The binder covered a leucine-rich helical surface of a hydrogenase maturation protease from Chloroflexota, along with nearby glutamates and part of the target's N-terminal loop. All structures and outcomes here came from computation, and no affinity was measured.

Target sequence: MNKNTVADDKHSRPATLIVGLGNPLRGDDGIGPRVVEELLQRELPDNVEVVDGGSGGLDLLQLLENREQAVVIDAARMGRDPGQFTRFTPEEVHLSPRSFSPHHASLVEVMTLAHALGLSLPQIIVFGVQPAKMDWGEGLSPNVENALPELVDAILQEIRDTLPEGGYNV

Starting design, an 85-residue minibinder: GPSKPFLKFMREFKKEFLKLAKKYPELKKANDEFLKELNKAKTIDDLKALWKKAKREATNAKFWKKFKGIFPKHMYVLMKEEAKQ

Structure prediction before any mutation:
Amino acid sequence: MNKNTVADDKHSRPATLIVGLGNPLRGDDGIGPRVVEELLQRELPDNVEVVDGGSGGLDLLQLLENREQAVVIDAARMGRDPGQFTRFTPEEVHLSPRSFSPHHASLVEVMTLAHALGLSLPQIIVFGVQPAKMDWGEGLSPNVENALPELVDAILQEIRDTLPEGGYNV
Amino acid sequence: GPSKPFLKFMREFKKEFLKLAKKYPELKKANDEFLKELNKAKTIDDLKALWKKAKREATNAKFWKKFKGIFPKHMYVLMKEEAKQ
Repeated sequence: MNKNTVADDKHSRPATLIVGLGNPLRGDDGIGPRVVEELLQRELPDNVEVVDGGSGGLDLLQLLENREQAVVIDAARMGRDPGQFTRFTPEEVHLSPRSFSPHHASLVEVMTLAHALGLSLPQIIVFGVQPAKMDWGEGLSPNVENALPELVDAILQEIRDTLPEGGYNV
Repeated sequence: GPSKPFLKFMREFKKEFLKLAKKYPELKKANDEFLKELNKAKTIDDLKALWKKAKREATNAKFWKKFKGIFPKHMYVLMKEEAKQ
């Protein structure tokens, strides 16, 4: 095989991706977009990109390519109290699929596709947030709304390797 | 015979592939060979192997970038619909 194939993508982009998944018009399914809104109001390191990933799918695969790290936020049924959130990896989802049911489960589909096609994926961390309600309507439930500050802090701590001055608001 | 999702892949991806291939006449020999192999594919595993071969043998960066935007898209739909079966 040709050593220097044109198929190798070497274009640079911010090494760290934070992507929120979900529909802001369906109650707590808006947690991902809401986290994106909160993060965009903050001063973030130059190597961090924050994106509203919609419902995921192929767009998520394209967002994940050529990254070193990705943090994904999604509503997830985990058998916990509404507003609680859990940090987990894709490997943990594979090991305990009944224990983690993300509402926008396209991450598993995207990883399966990436493996099938030999595409490189970053180190992925998921923050799953237990919803109280996902009916049509704007706005987070009080339980999920109250969790938002702690969730944002946890996400920022996850991406921190060396703190730039002006870091996170606590 | 082949599943409905597989037939949809063959119909829709082939249409986009031919449209792309017409824009790159300098790649006609390679693209004709790819199409010949595509027409022989019967399973998702065949499609995975075809993708890996195309990735390994790619020689034109502009074509590859566009091809990479098409083939994975149709594979995503195929694999998602097969998982619902």

The binder met the target with its third and fourth helices. These lay against the target's L58, L113, A116 and L117, with polar contacts to E65 and E109. Each candidate carried one change to the best design so far and was compared with that design.

The first candidate carried W51Y, and there was reason to expect weaker binding. In the binder's third helix, W51 had rested against the target's L117 and hydrogen-bonded to its backbone. With tyrosine, the complex could not be modelled reliably. A smaller ring with a differently placed donor may have been unable to do both jobs.

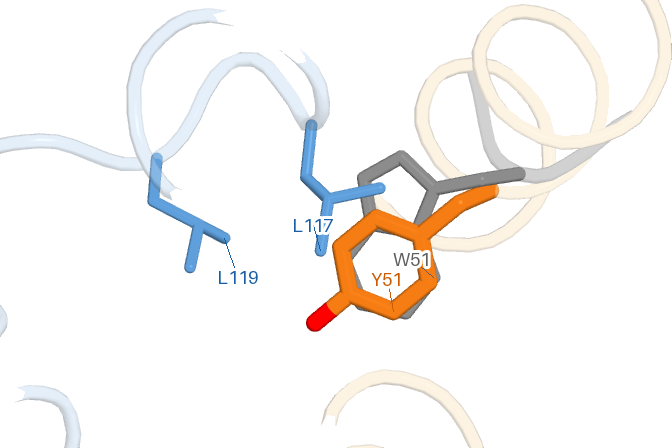
W51Y beside the target's L117 and L119, with the old side chain in gray, the new one in orange and target residues in blue. Only one of the repeated predictions is pictured each time, with dashes for its possible hydrogen bonds; a bond that most other predictions lack is treated as absent in the text.

With Y76R, in silico affinity declined sharply relative to the best design so far. Y76, in the fourth helix, had touched the target's G57, E109 and L113 and hydrogen-bonded to E109. The variant had no dependable placement. Arginine could in principle pair with glutamate, but probably made a poor substitute for a flat ring on this partly nonpolar surface.

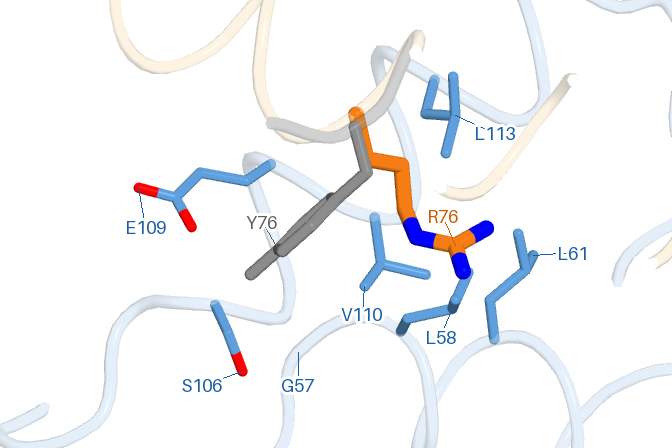
Y76R laid onto the earlier design's pose, near the target's G57, L58, E109 and L113.

Due to K68N, the modelled interaction was severely undermined. K68, also in the fourth helix, had formed a salt bridge with E65 in a target loop. Asparagine is shorter and uncharged, which may explain why no convincing arrangement emerged.

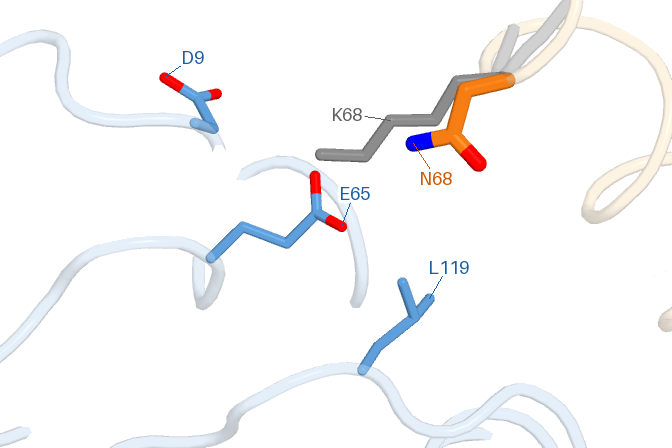
K68N laid onto the earlier design's pose, with the target's D9, E65 and L119.

K73R was expected to weaken binding. This fourth-helix lysine had leaned on the target's L58, and with arginine the binder's position became uncertain. Since the charge was preserved, the shape of the side chain may have mattered.

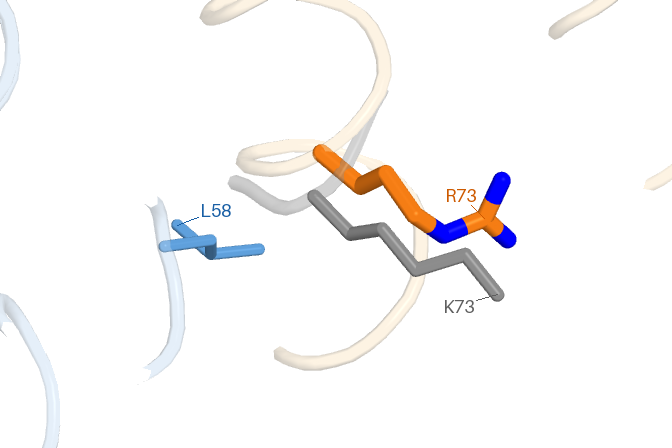
K73R beside the target's L58.

Applied to the third helix, K55E was predicted to be highly detrimental. K55 had touched the target's A7 and hydrogen-bonded to the backbone of G118. Glutamate cannot donate a hydrogen bond to a backbone carbonyl, a plausible reason why this candidate found no clear way to sit on the target.

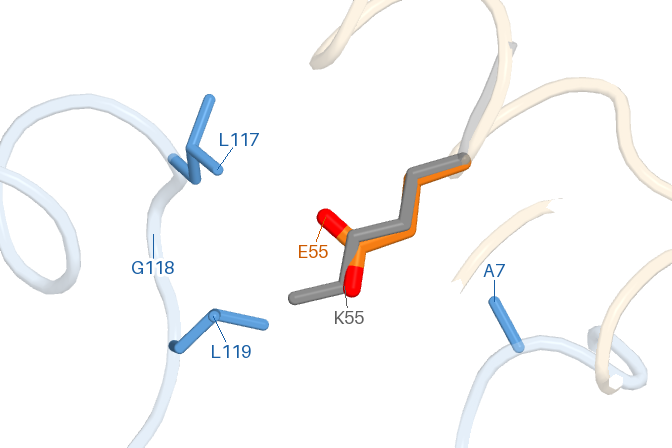
K55E laid onto the earlier design's pose, with the target's A7 and L117 to L119.

The K68D change seemed to hurt badly in the predictions. It replaced the lysine paired with the target's E65 by a short, negative side chain, and the resulting complex was poorly defined. As with asparagine, the salt bridge was no longer possible, and repulsion may have added to the cost.

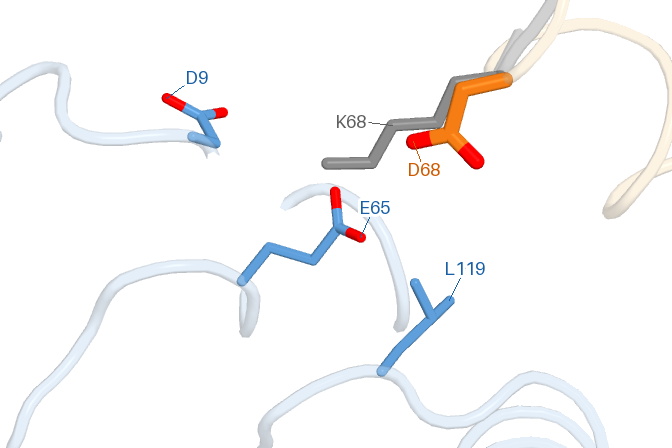
K68D laid onto the earlier design's pose, with the target's D9, E65 and L119.

For K48I, there was reason to expect much stronger binding. Both the old lysine and the new isoleucine in the third helix touched the target's A116, while the binder's M79 lost its contact with that alanine. The contacts alone did not explain the gain, though a branched hydrocarbon probably suited alanine's methyl group better than a flexible, charged chain. This became the best design so far, and I48 was carried forward.

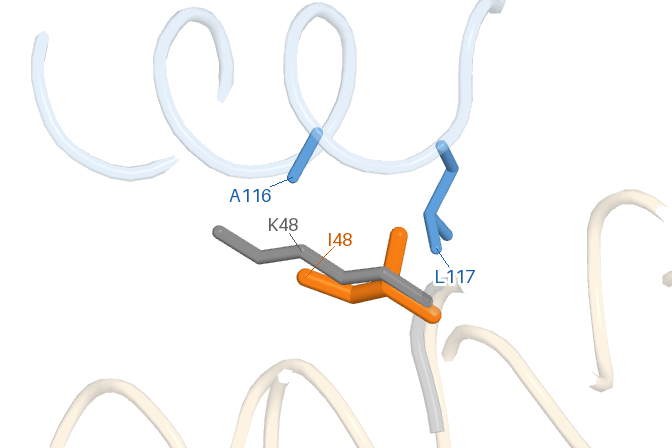
K48I beside the target's A116 and L117.

With K73N added to the I48 design, in silico affinity declined. Asparagine still touched the target's L58, as lysine had, so no lost contact accounted for the result. Together with the arginine candidate, this suggested that lysine's long, slender chain fitted best among the three.

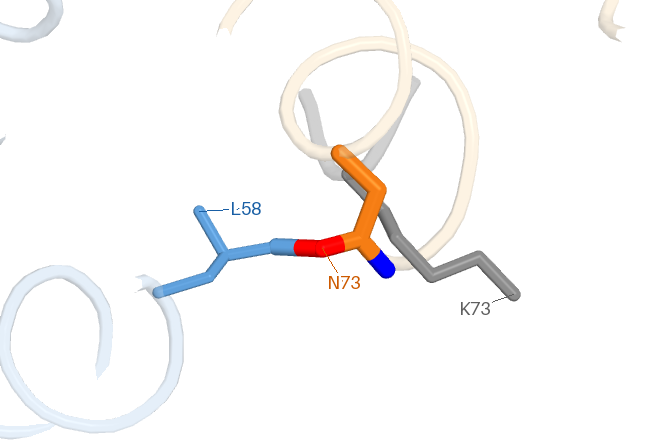
K73N beside the target's L58.

Due to K68D, now tried alongside I48, the predicted interaction was again badly undermined. Aspartate could not replace the salt bridge to the target's E65, and no trustworthy model of the complex emerged. The gain at position 48 did not make up for it.

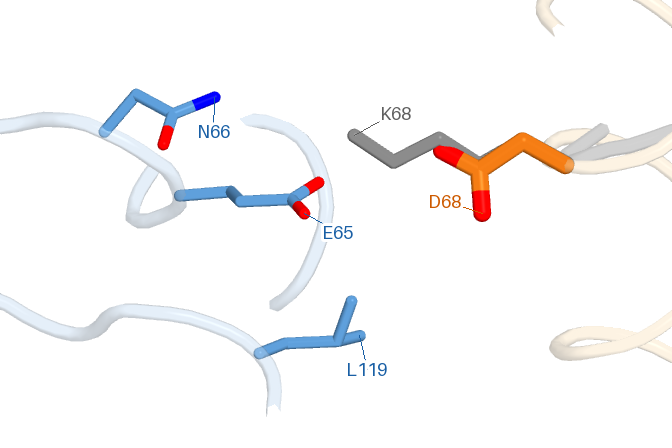
K68D laid onto the earlier design's pose, with the target's E65, N66 and L119.

W51Y, repeated on the I48 design, was expected to weaken binding. Here W51 had contacted the target's L119 as well as L117. Tyrosine still touched L117 but lost L119 and the backbone hydrogen bond. Elsewhere, the binder's K55 lost its bond to G118 and its A61 left V6, suggesting that tryptophan helped seat neighboring residues too.

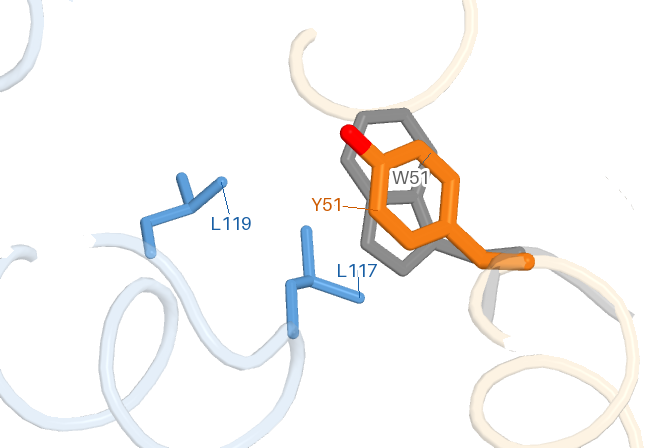
W51Y beside the target's L117 and L119.

Applied to the fourth helix, K80Y was predicted to be highly detrimental. K80 had formed a salt bridge with the target's E109, whereas tyrosine made no lasting contact with the target. The hydrogen bond from the binder's Y76 to E109 also vanished, so the size of the loss may have reflected both links to this glutamate failing together.

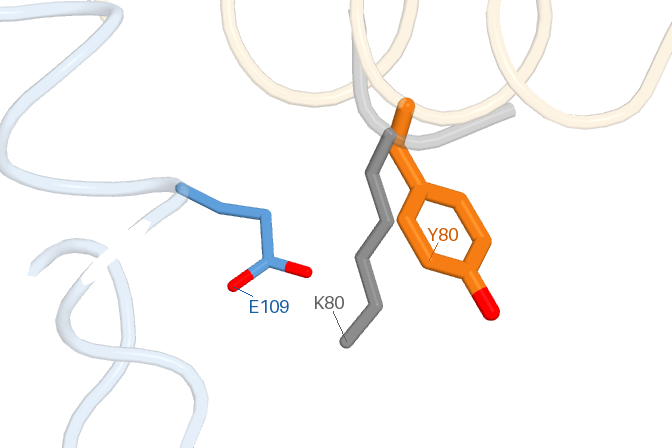
K80Y beside the target's E109.

The K55R change seemed to do little to predicted binding. Arginine kept the hydrogen bond to the backbone of the target's G118 but gave up A7, and the binder's A61 lost V6. Set against the glutamate result, this suggested that a positive hydrogen-bond donor mattered more than those small nonpolar contacts. Lysine was retained.

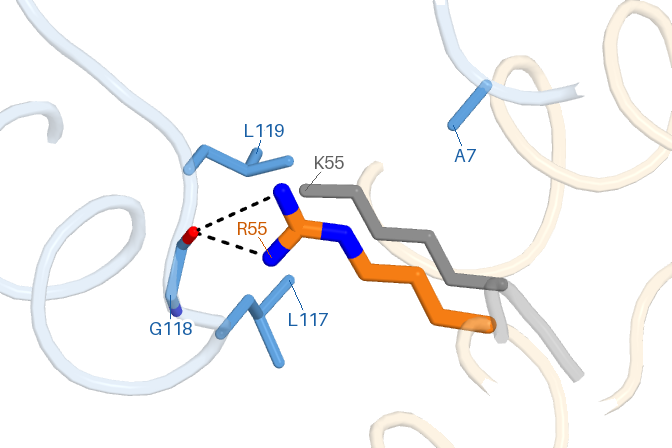
K55R beside the target's A7 and L117 to L119.

For Y76D, there was reason to expect far weaker binding. In the I48 design, Y76 had spanned the target's G57, L58, E109 and L113 and hydrogen-bonded to E109. With aspartate, the binder could not be placed with any certainty. Since both a positive and a negative replacement had fared badly, the missing ring was a likely common cause.

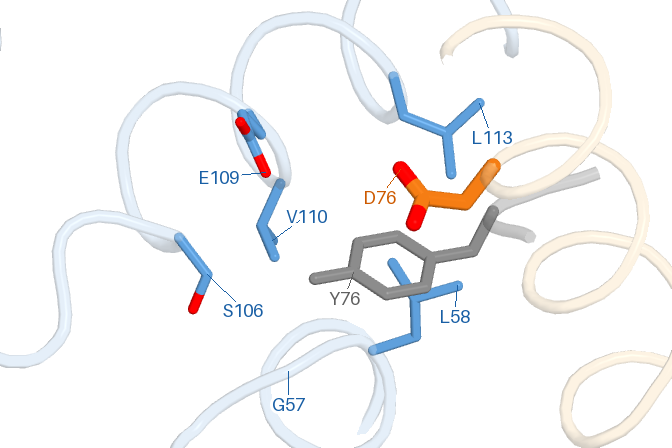
Y76D laid onto the earlier design's pose, near the target's G57, L58, E109 and L113.

With W51F, in silico affinity fell below that of the best design so far. Phenylalanine kept contact with the target's L117 and L119 but had no donor for the L117 backbone, and the binder's W64 lost V6. New contacts from the binder's K52 to L117 and K68 to E65, and a salt bridge from K55 to the target's D8, did not compensate. Neither smaller ring had shown the backbone hydrogen bond, which pointed to a role for tryptophan's indole NH.

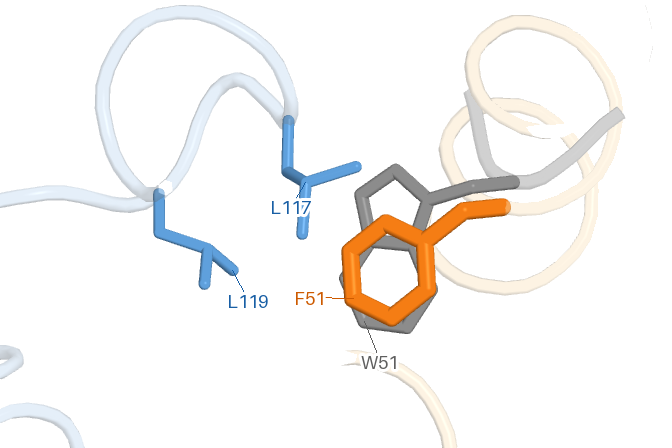
W51F beside the target's L117 and L119.

Due to K68N, this time on the I48 design, the modelled interaction was severely undermined. Without the lysine that paired with the target's E65, the binding geometry was again unresolved. Neutral and negative replacements had now fared poorly on both backgrounds, consistent with a need for positive charge, reach or both.

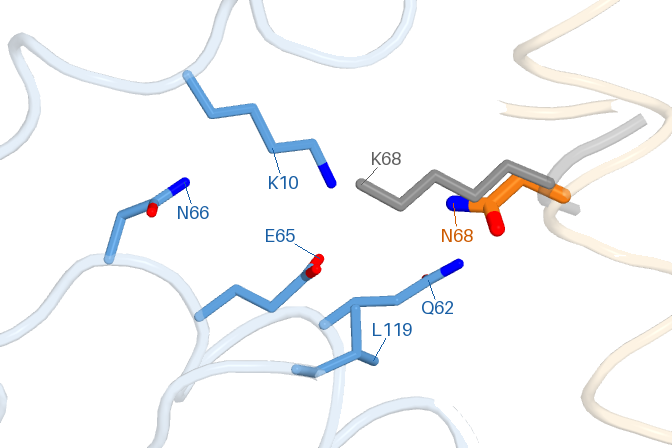
K68N laid onto the earlier design's pose, near the target's Q62, E65, N66 and L119.

P72V was expected to improve binding. Proline in the fourth helix had rested against the target's L117, while valine only grazed L58, L61, L113, L117 and L119. The binder's M75 gained contact with L113, and its A61 and W64 both lost V6. Valine may have suited the surrounding leucines, or removing proline may have let the helix settle more regularly; the contacts did not distinguish these explanations. The change was kept.

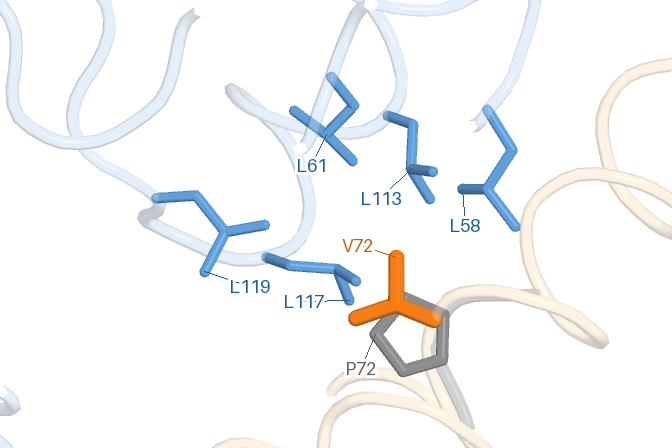
P72V among the target's L58, L61, L113, L117 and L119.

The best design overall combined K48I and P72V. It had a confidently modelled interface and was predicted to bind far better than the start.

Final design: GPSKPFLKFMREFKKEFLKLAKKYPELKKANDEFLKELNKAKTIDDLIALWKKAKREATNAKFWKKFKGIFVKHMYVLMKEEAKQ

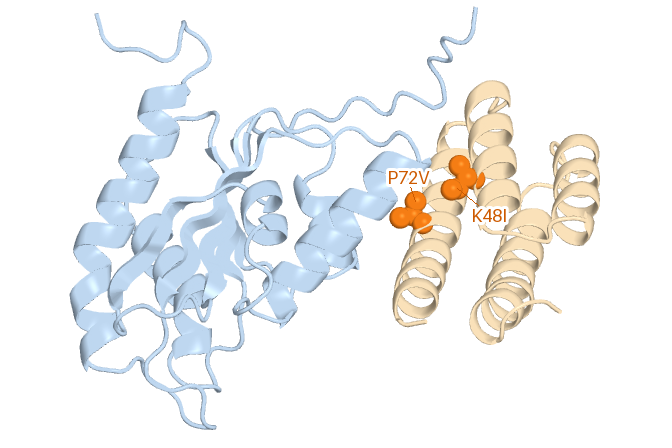
The whole final complex, with the target in pale blue, the binder in pale orange and the side chains that differ from the start as orange spheres.

For this target, the predictions favored nonpolar side chains on the helical surface: isoleucine at binder position 48 against A116, and valine over proline at 72 among the leucines. The binder's M75 and M79 lay against L113, though neither was varied. Two aromatic residues appeared to carry the interface by combining nonpolar contact with a hydrogen bond, W51 at the target's L117 and L119, and Y76 between G57, L58, L113 and E109.

Around these, the predictions favored long, positive side chains: lysine at 68 for the target's E65, lysine or arginine at 55 for the G118 backbone, and lysine at 73 beside L58. Lysine was also preferred to tyrosine at 80 beside E109, although the final model showed contact there without a salt bridge. The changes to avoid were smaller rings at 51, charged replacements at 76, glutamate at 55, asparagine or aspartate at 68, arginine or asparagine at 73, and tyrosine at 80.